The binder covers a patch on one face of UPF0102 protein DBY42_05730, from Bacillota. The middle of this patch is greasy: methionine and leucine side chains from a helix, joined by a leucine on a neighboring strand and another near the end of the chain. Around that center the surface turns polar, with an arginine, a histidine, a glutamine and a glutamate, and a loop rich in proline and glycine exposes backbone groups that can take part in hydrogen bonds. The binder is a 75-residue minibinder whose first and third helices make most of the contact.

Target sequence: MDNQSKGKRGEALAEAYLVEHGYWILARRYRCQRGENDLIAQRGNTLCFCEVKARSGLRYGSGAEAVTRTKRVAATQAAMHYLMEHPHQGPLRFDVLEVDLSTGQVRHIPSAFEAVLD

Starting design: MITLEELIAENQALSKEYLAKEKDGSNLSKVRKDARELLKEAKELKKANEESPDYDPKAELMIKRSIVILKRIIS

A model of the two together, with the target as the first chain:
């Protein structure tokens, strides 16, 4: 399975996981000129900008350590553009969803990284 | 000095105006000028909150969020 197919399958599994856990999916593959978010979801008053990491086998490690500064900047830029279109005054969160494609299991890492606001 | 509630409301109004003008190709000079003025007020509010004996970390986050959005409008 190539990386593009793994990415799409991983995002579908992550989305299903979030829906099962009470999240509303607000956007998929949200992109702007300066960045992107794989999924945007909300539960209660918390707006979550999600990065999906699909893997074909067993892995461990922190999602925060795996997200480069460049990706954190891009995710923040897309999140801020989303807020210009859809104002939200509640908490924001940047999450990672790790998907094991061999089992279909999803590991949700809430608050995997902080927005890059400077 | 601007209040946090006013900053949020004015930022939302400017963001709406910016997106509408960008979409239809209208001139952005006025909205950018207004954003630069609001940015000055946001920075004053940020400094006042940082120096306050009643420092509010939620307010700090909301001011920083507003500043990032305003800088995007200006650029």
């Amino acid at each position: 399975m190539d990386n593009q197919s793994k990415g799409k399958r991983g995002e579908a599994l992550a989305e299903a996981y979030l829906v099962e856990h009470g999240y509303w999916i607000l956007a998929r593959r949200y992109r702007c000129q300066r960045g992107e978010n794989d999924l945007i979801a909300q539960r209660g008053n918390t707006l979550c900008f999600c990065e999906v990491k699909a893997r074909s086998g067993l892995r461990y490690g922190s999602g925060a350590e795996a997200v480069t500064r460049t990706k954190r900047v891009a995710a923040t830029q897309a999140a801020m553009h989303y807020l210009m279109e859809h104002p939200h005054q509640g908490p924001l969160r940047f999450d990672v969803l790790e998907v094991d494609l061999s089992t279909g299991q999803v590991r949700h890492i809430p608050s995997a990284f902080e927005a890059v606001l400077d | 000095m601007i209040t946090l509630e006013e900053l949020i409301a004015e930022n939302q109004a400017l963001s709406k105006e910016y997106l509408a003008k960008e979409k239809d190709g209208s001139n952005l000079s006025k909205v950018r000028k207004d954003a630069r003025e609001l940015l000055k007020e946001a920075k004053e509010l940020k400094k006042a909150n940082e120096e306050s004996p009643d420092y509010d970390p939620k307010a700090e986050l909301m001011i920083k969020r507003s500043i990032v959005i305003l800088k995007r409008i200006i650029s």

The structures described here are models, and whether each change strengthened or weakened binding was likewise predicted by computation, with no measurement to confirm it. Whether any of these designs binds in reality is unknown.

In the starting model, the binder's Ser15, Tyr18, Leu19, Ile69 and Ile73 lay against the target's Met84, while Val68 covered the target's Met80 and Leu117. Binder Arg65 combined nonpolar contact with a side-chain hydrogen bond to the backbone of the target's His88. Gln12 touched the target's Pro87, and Ile8 and Met62 touched its Gln89. At the edge, binder Arg72 and Ser75 approached the target's Arg34.

The first candidate carried Val68Trp and Ser75Asp. Computed binding went up, and both changes were carried forward. Trp68 covered the same target residues as the valine, Met80 and Leu117. At the binder's C-terminal end, Ser75 had formed a hydrogen bond to the target's Arg34; Asp75 formed a salt bridge with it, along with a hydrogen bond from the binder's own backbone. Opposite charges probably suited this spot, although the two changes were not tested apart. Binder Glu22 also gained a hydrogen bond to the target's His81.

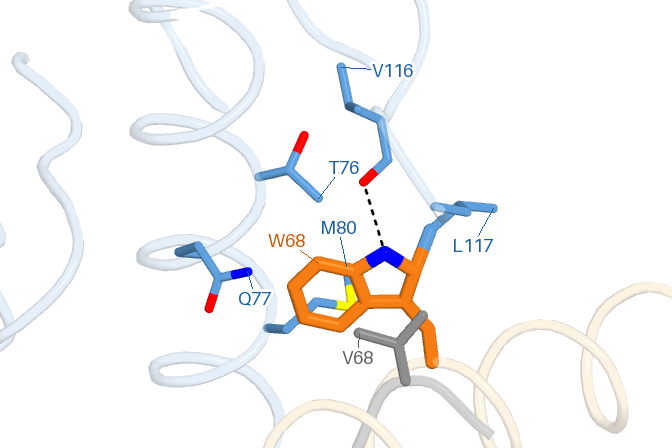
Close-up of Val68Trp, with the old side chain in gray, the new one in orange and target residues including Met80 and Leu117 in blue. Here and below, any dashes link polar atoms that lie close in one sampled model; the discussion ignores those that don't recur across predictions.

The next candidate combined Arg65Ile with Trp68Val, both on the third helix. It underperformed the best design so far by a wide margin in silico, so neither change was kept. Arg65 had rested on the target's Leu83 and Leu92 while its side chain hydrogen-bonded to the backbone of His88 and Gly90. Isoleucine can offer nonpolar contact but not those hydrogen bonds, a likely part of the loss. The model gave no reliable placement for the new side chains.

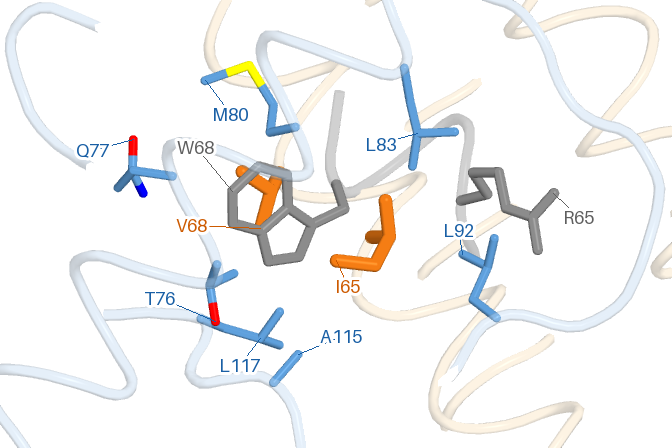
Close-up of Arg65Ile and Trp68Val, with target residues including Met80, Leu83, Leu92 and Leu117.

Leu61Ser and Ile69Val were then tried together on the third helix. Computed binding went down, and the best design so far was retained. Leu61 had only grazed the target's Gln89, Gly90 and Pro91, and Ser61 kept no lasting contact there. Val69 still lay against the target's Met84, as the isoleucine had. Both replacements reduced nonpolar surface, which may explain the decline, even though binder Arg65 gained a hydrogen bond to the backbone of Gln89 and Trp68 reached the target's Phe94.

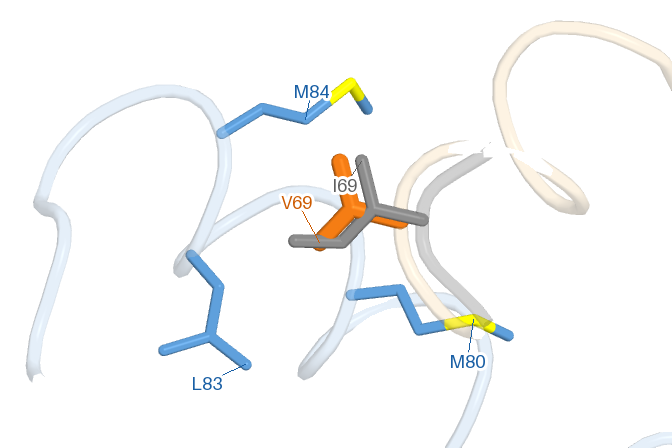
Close-up of Ile69Val, with the target's Met80, Leu83 and Met84.

Leu19Met, on the first helix, was paired with Arg65His. The candidate fell far behind the best design so far in computed binding and was dropped. Leu19 had touched the target's His81, Met84 and Glu85, and Arg65 had held the backbone of His88 and Gly90. Histidine is shorter than arginine and usually carries less positive charge, so it may not have replaced that hold. The new contacts could not be modelled with confidence, and the effect of Leu19Met remained unseparated.

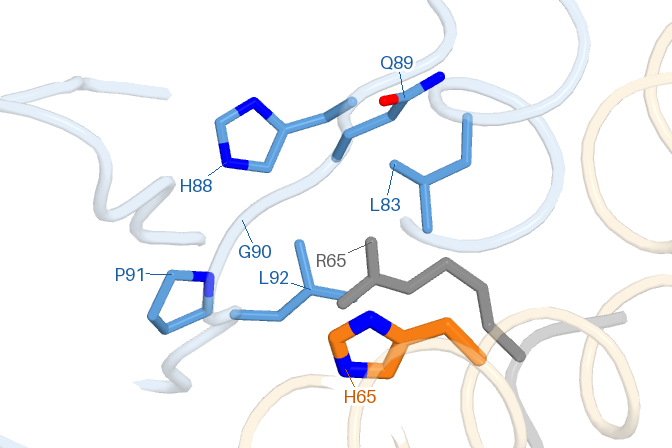
Close-up of Arg65His, with target residues including Leu83, His88, Gly90 and Leu92.

Gln12Lys and Lys71Leu came next, one on each of the two main contacting helices. This candidate underperformed in silico, and the best design so far stood. Gln12 had rested on the target's Pro87, a contact Lys12 did not hold. Lys71 had been at the fringe, brushing the target's Leu117, and Leu71 made no stable contact either. The lost contact at Pro87 is the plainest clue, but it does not prove which change did the harm.

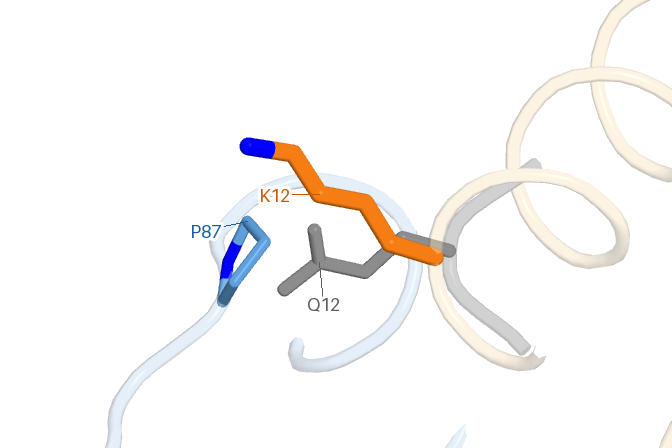
Close-up of Gln12Lys, with the target's Pro87.

A triple change followed: Arg65Ile, Trp68Val and Asp75Ala. Computed binding went down sharply, and none of the three was adopted. Besides the contacts at positions 65 and 68, this candidate gave up the acidic side chain that had paired with the target's Arg34. Alanine cannot form a salt bridge, which probably added to the problem. No dependable pose was available to show what the new residues touched.

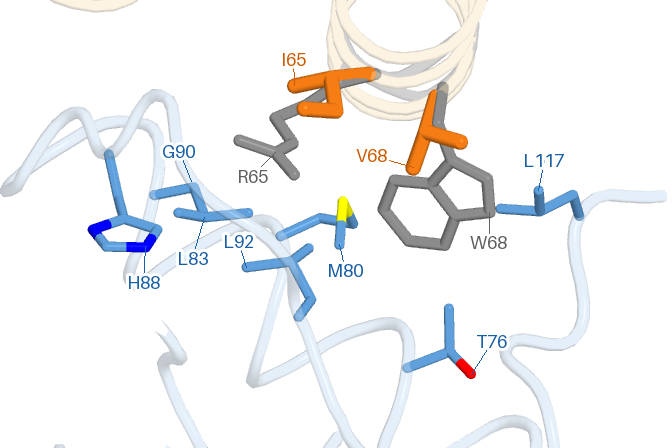
Arg65Ile and Trp68Val laid onto the earlier design's pose, with target residues including Met80, Leu83, His88, Gly90 and Leu117.

Glu22Lys, on the first helix, was tested with Trp68Val. The best design so far outperformed this candidate by a large margin in silico and was left unchanged. Glu22 had hydrogen-bonded to the target's His81, while Trp68 had covered Met80 and Leu117. Lysine reversed the charge beside the histidine, which may have been unfavorable. The modelled pose was too uncertain to show how either replacement sat.

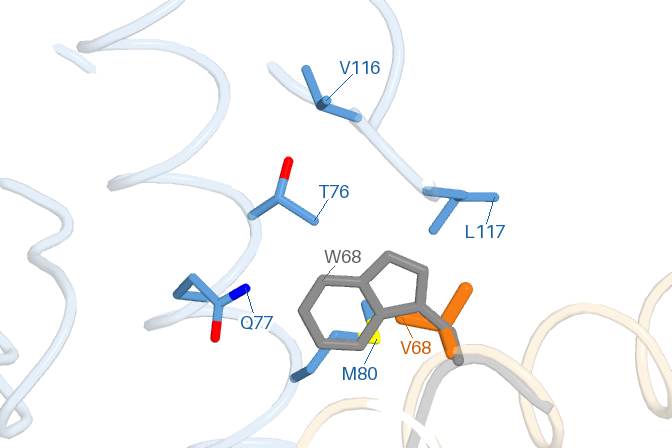
Trp68Val laid onto the earlier design's pose, with target residues including Gln77, Met80 and Leu117.

Another candidate joined Ser15Asn, Ile69Arg and Arg72Gly. It was predicted to bind far less well, and all three changes were discarded. Ser15 and Ile69 had both lain against the target's Met84. Arg72 had touched the target's Arg34 despite their like charges, and had hydrogen-bonded to its Gln77. Placing a charged arginine where isoleucine had met a greasy methionine was probably costly, but the shares of the three changes cannot be divided, and their new contacts were not resolved.

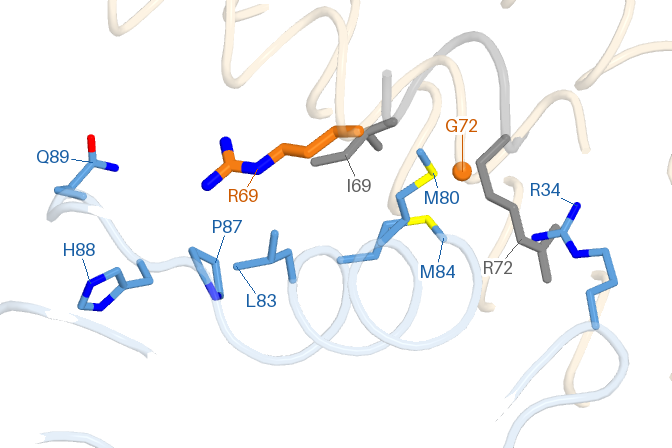
Close-up of Arg72Gly and Ile69Arg, with target residues including Arg34, Met80 and Met84.

Glu22Asp was combined with Leu61Phe. Computed binding went down by a large step, leaving the best design so far in place. Phe61 gained nonpolar contact with the target's Leu92, Ala115 and Leu117, where Leu61 had only skimmed the nearby loop. Elsewhere, however, Asp22 did not keep the hydrogen bond to His81, Leu19 left that same histidine, and Arg65 lost its hydrogen bond to the backbone of Gly90. The larger phenylalanine may have been accommodated at the expense of these other contacts.

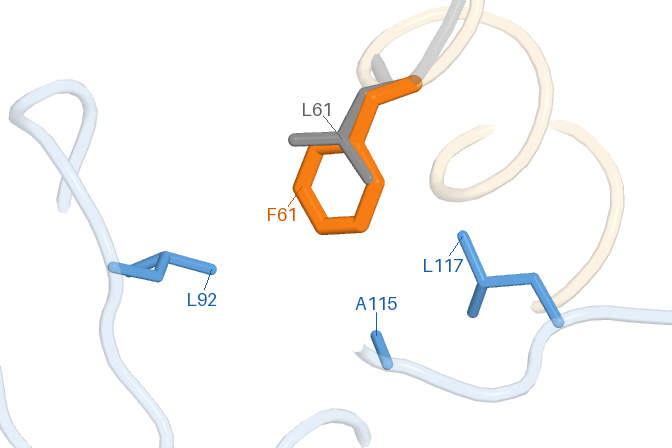
Close-up of Leu61Phe, with the old binder laid onto the new pose and the target's Leu92, Ala115 and Leu117.

Ser15Phe and Trp68Leu formed the next pair. The result was far weaker computed binding, and the best design so far was not altered. Ser15 was a small residue against the target's Met84, and Trp68 a broad one over Met80 and Leu117. Phenylalanine may have been too bulky for the place serine had occupied. The model offered no trustworthy view of either new side chain, so this remains a guess.

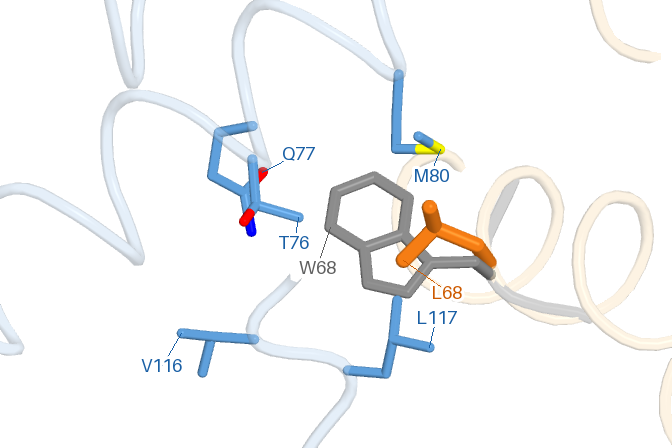
Trp68Leu laid onto the earlier design's pose, with target residues including Gln77, Met80 and Leu117.

Gln12Arg, Arg65Trp and Arg72Gln were then introduced together. The candidate underperformed heavily in silico, and the best design so far kept its original residues at all three positions. Gln12 had touched the target's Pro87, Arg65 had bonded to the backbone of His88 and Gly90, and Arg72 had hydrogen-bonded to Gln77. Tryptophan has an aromatic surface but lacks arginine's charge and its capacity for several hydrogen bonds, a plausible source of trouble at position 65. The replacement contacts were left unsettled by the model.

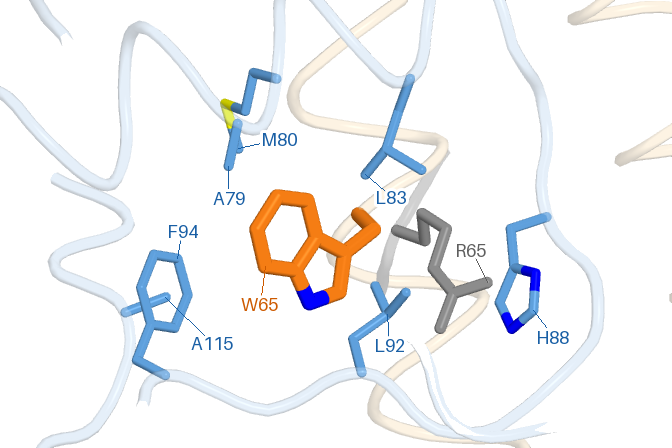
Close-up of Arg65Trp, with target residues including Met80, Leu83, His88 and Leu92.

Two first-helix changes, Gln12Met and Glu22Arg, were made at once. Computed binding dropped far below that of the best design so far, which was kept. Gln12 had rested on the target's Pro87 and Glu22 had hydrogen-bonded to its His81. Arginine put a positive charge where an acidic side chain had faced the histidine, which may have hurt. Without a reliable pose, the effect of methionine opposite the proline could not be judged.

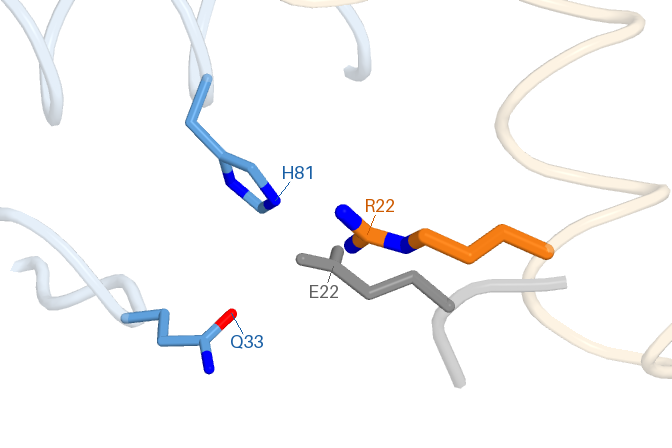
Close-up of Glu22Arg, with the target's Gln33 and His81.

Met62Leu and Arg72Ile, both on the third helix, made up the following candidate. It outperformed the best design so far by a large margin in silico and replaced it. Leu62 kept the methionine's contact with the target's Gln89. Arg72 had sat near the target's Arg34, a like charge; Ile72 still touched Arg34 and Gln77 and also reached Met80 and Met84. Removing the charge while adding nonpolar contact is a likely reason for the gain, though Met62Leu was not tested separately.

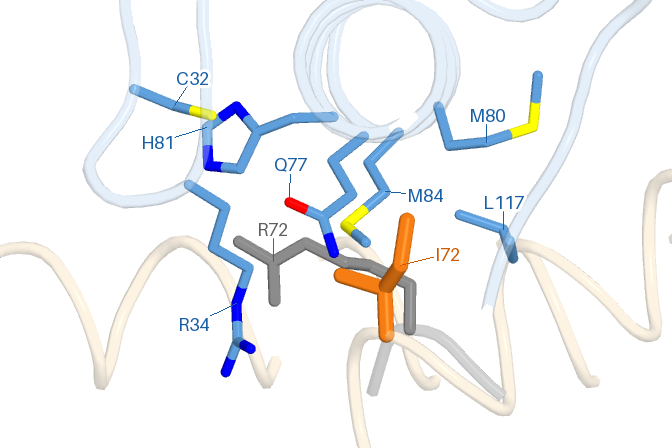
Close-up of Arg72Ile, with target residues including Arg34, Gln77, Met80 and Met84.

On this new background, Arg65Trp was joined with Trp68Gln. Computed binding went down steeply, and both changes were rejected. Arg65 still held the backbone of the target's His88 and Gly90, and Trp68 covered Met80, Ala115 and Leu117. Glutamine is a polar side chain for such a greasy site, so it probably suited the site poorly, while tryptophan could not reproduce arginine's charge. The model did not fix the position of either one.

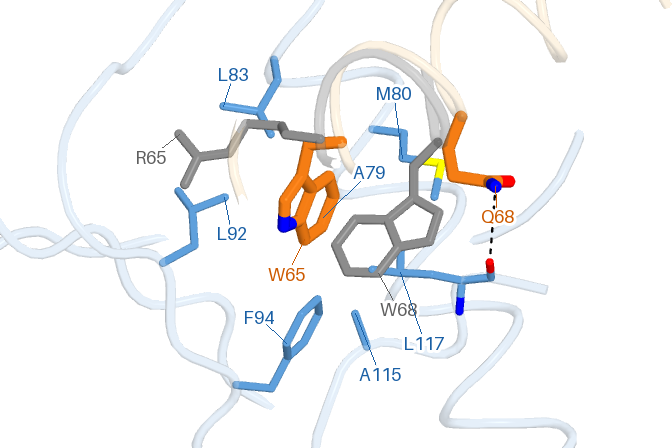
Close-up of Arg65Trp and Trp68Gln, with target residues including Met80, Leu83, Leu92, Ala115 and Leu117.

Leu19His was paired with Leu62Met, the second of which restored the starting residue. The candidate was predicted to be far weaker, so Leu19 and Leu62 both remained. Leu19 had touched the target's His81, Met84 and Glu85, and Leu62 its Gln89. Histidine is more polar than leucine and was probably a poorer partner for Met84. No well-defined contacts were obtained for the replacements, and the cost of restoring methionine cannot be read from this pair.

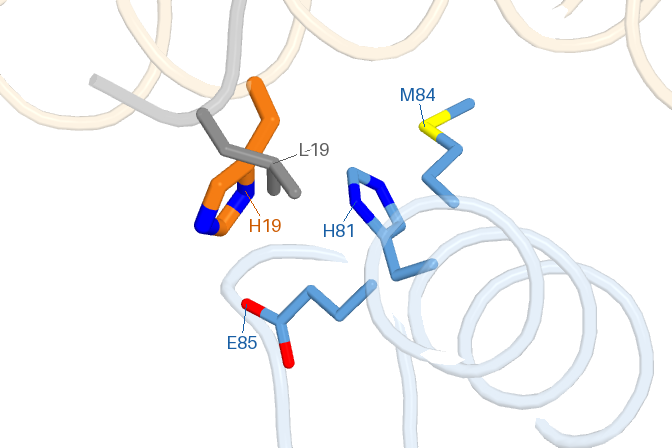
Close-up of Leu19His, with the target's His81, Met84 and Glu85.

Ser15Leu and Asp75Gln were tested next. This candidate lagged far behind in computed binding, and the best design so far was preserved. Ser15 had lain against the target's Met84, and Asp75 had formed a salt bridge with its Arg34. Glutamine is close to aspartate in character but uncharged, so it could not maintain that pairing, which may account for part of the drop. The leucine's contribution stayed hidden, as the pose was not dependable.

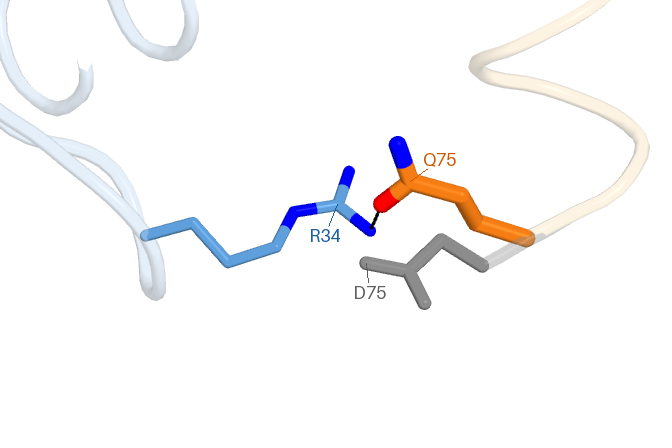
Close-up of Asp75Gln, with the target's Arg34.

Asp54Asn, in a loop, was combined with Glu60Gln and Trp68Val on the third helix. Computed binding went up, and all three changes were carried forward. Positions 54 and 60 had no stable contact with the target before or after. Val68 still covered Met80 and Leu117 but gave up the tryptophan's contact with Ala115. Elsewhere, Arg65 gained contact with Met80, Leu19 and Glu22 lost theirs with His81, and binder Arg32 no longer sat near the like-charged Arg34 of the target. That last shift may have helped, but the contacts do not clearly explain the gain, especially as Trp68Val had featured in much weaker candidates on the earlier background.

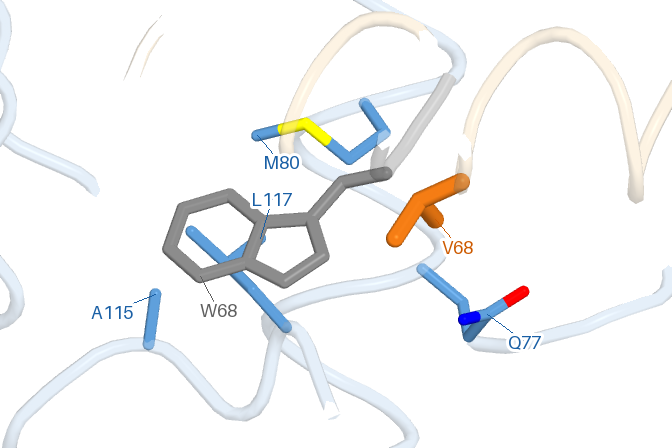
Close-up of Trp68Val, with the target's Gln77, Met80, Ala115 and Leu117.

That candidate was the best design overall. It differed from the starting design by Asp54Asn, Glu60Gln, Met62Leu, Arg72Ile and Ser75Asp, with position 68 returned to its original valine. Its computed binding was far better than that of the start, and its interface was modelled with confidence.

Best design: MITLEELIAENQALSKEYLAKEKDGSNLSKVRKDARELLKEAKELKKANEESPNYDPKAQLLIKRSIVILKIIID

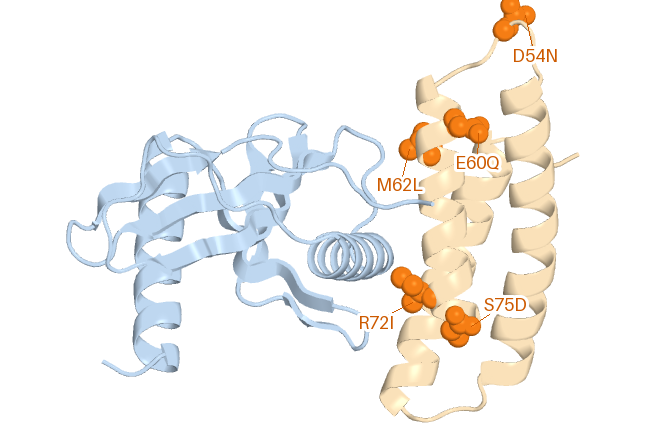
The whole final complex, with the target in pale blue, the binder in pale orange and the side chains that differ from the start shown as orange spheres.

Taken together, the predictions favored a binder that laid nonpolar side chains over the target's Met80, Met84 and Leu117. Leu19, Ile69 and Ile73 served this center, as did position 68. Polar or charged replacements at 19, 68 and 69 appeared only in losing candidates, though always in company. At 68, both valine and tryptophan occurred in improved designs, so the better choice seemed to depend on the rest of the binder.

Arg65 was the polar anchor. Its side chain joined nonpolar contact to hydrogen bonding with the loop backbone around His88 and Gly90, and isoleucine, histidine and tryptophan all came with large predicted losses. Beside the target's Arg34, the predictions favored an acidic residue at 75 and a nonpolar one at 72. Isoleucine at 72 came with a large gain, whereas glycine and glutamine, which also removed the positive charge, came with losses.

Small Ser15 against Met84 and Gln12 against Pro87 were best left alone, since every replacement tried there accompanied a loss. The same held for Leu61 and Glu22, but Glu22 no longer touched His81 in the best design, so its importance is doubtful. The value of Leu62, Asn54 and Gln60 also remains open, because none was tested alone. What the predictions most consistently warned against was losing Arg65, putting polar or charged groups over the greasy center, and giving up the acidic partner of Arg34.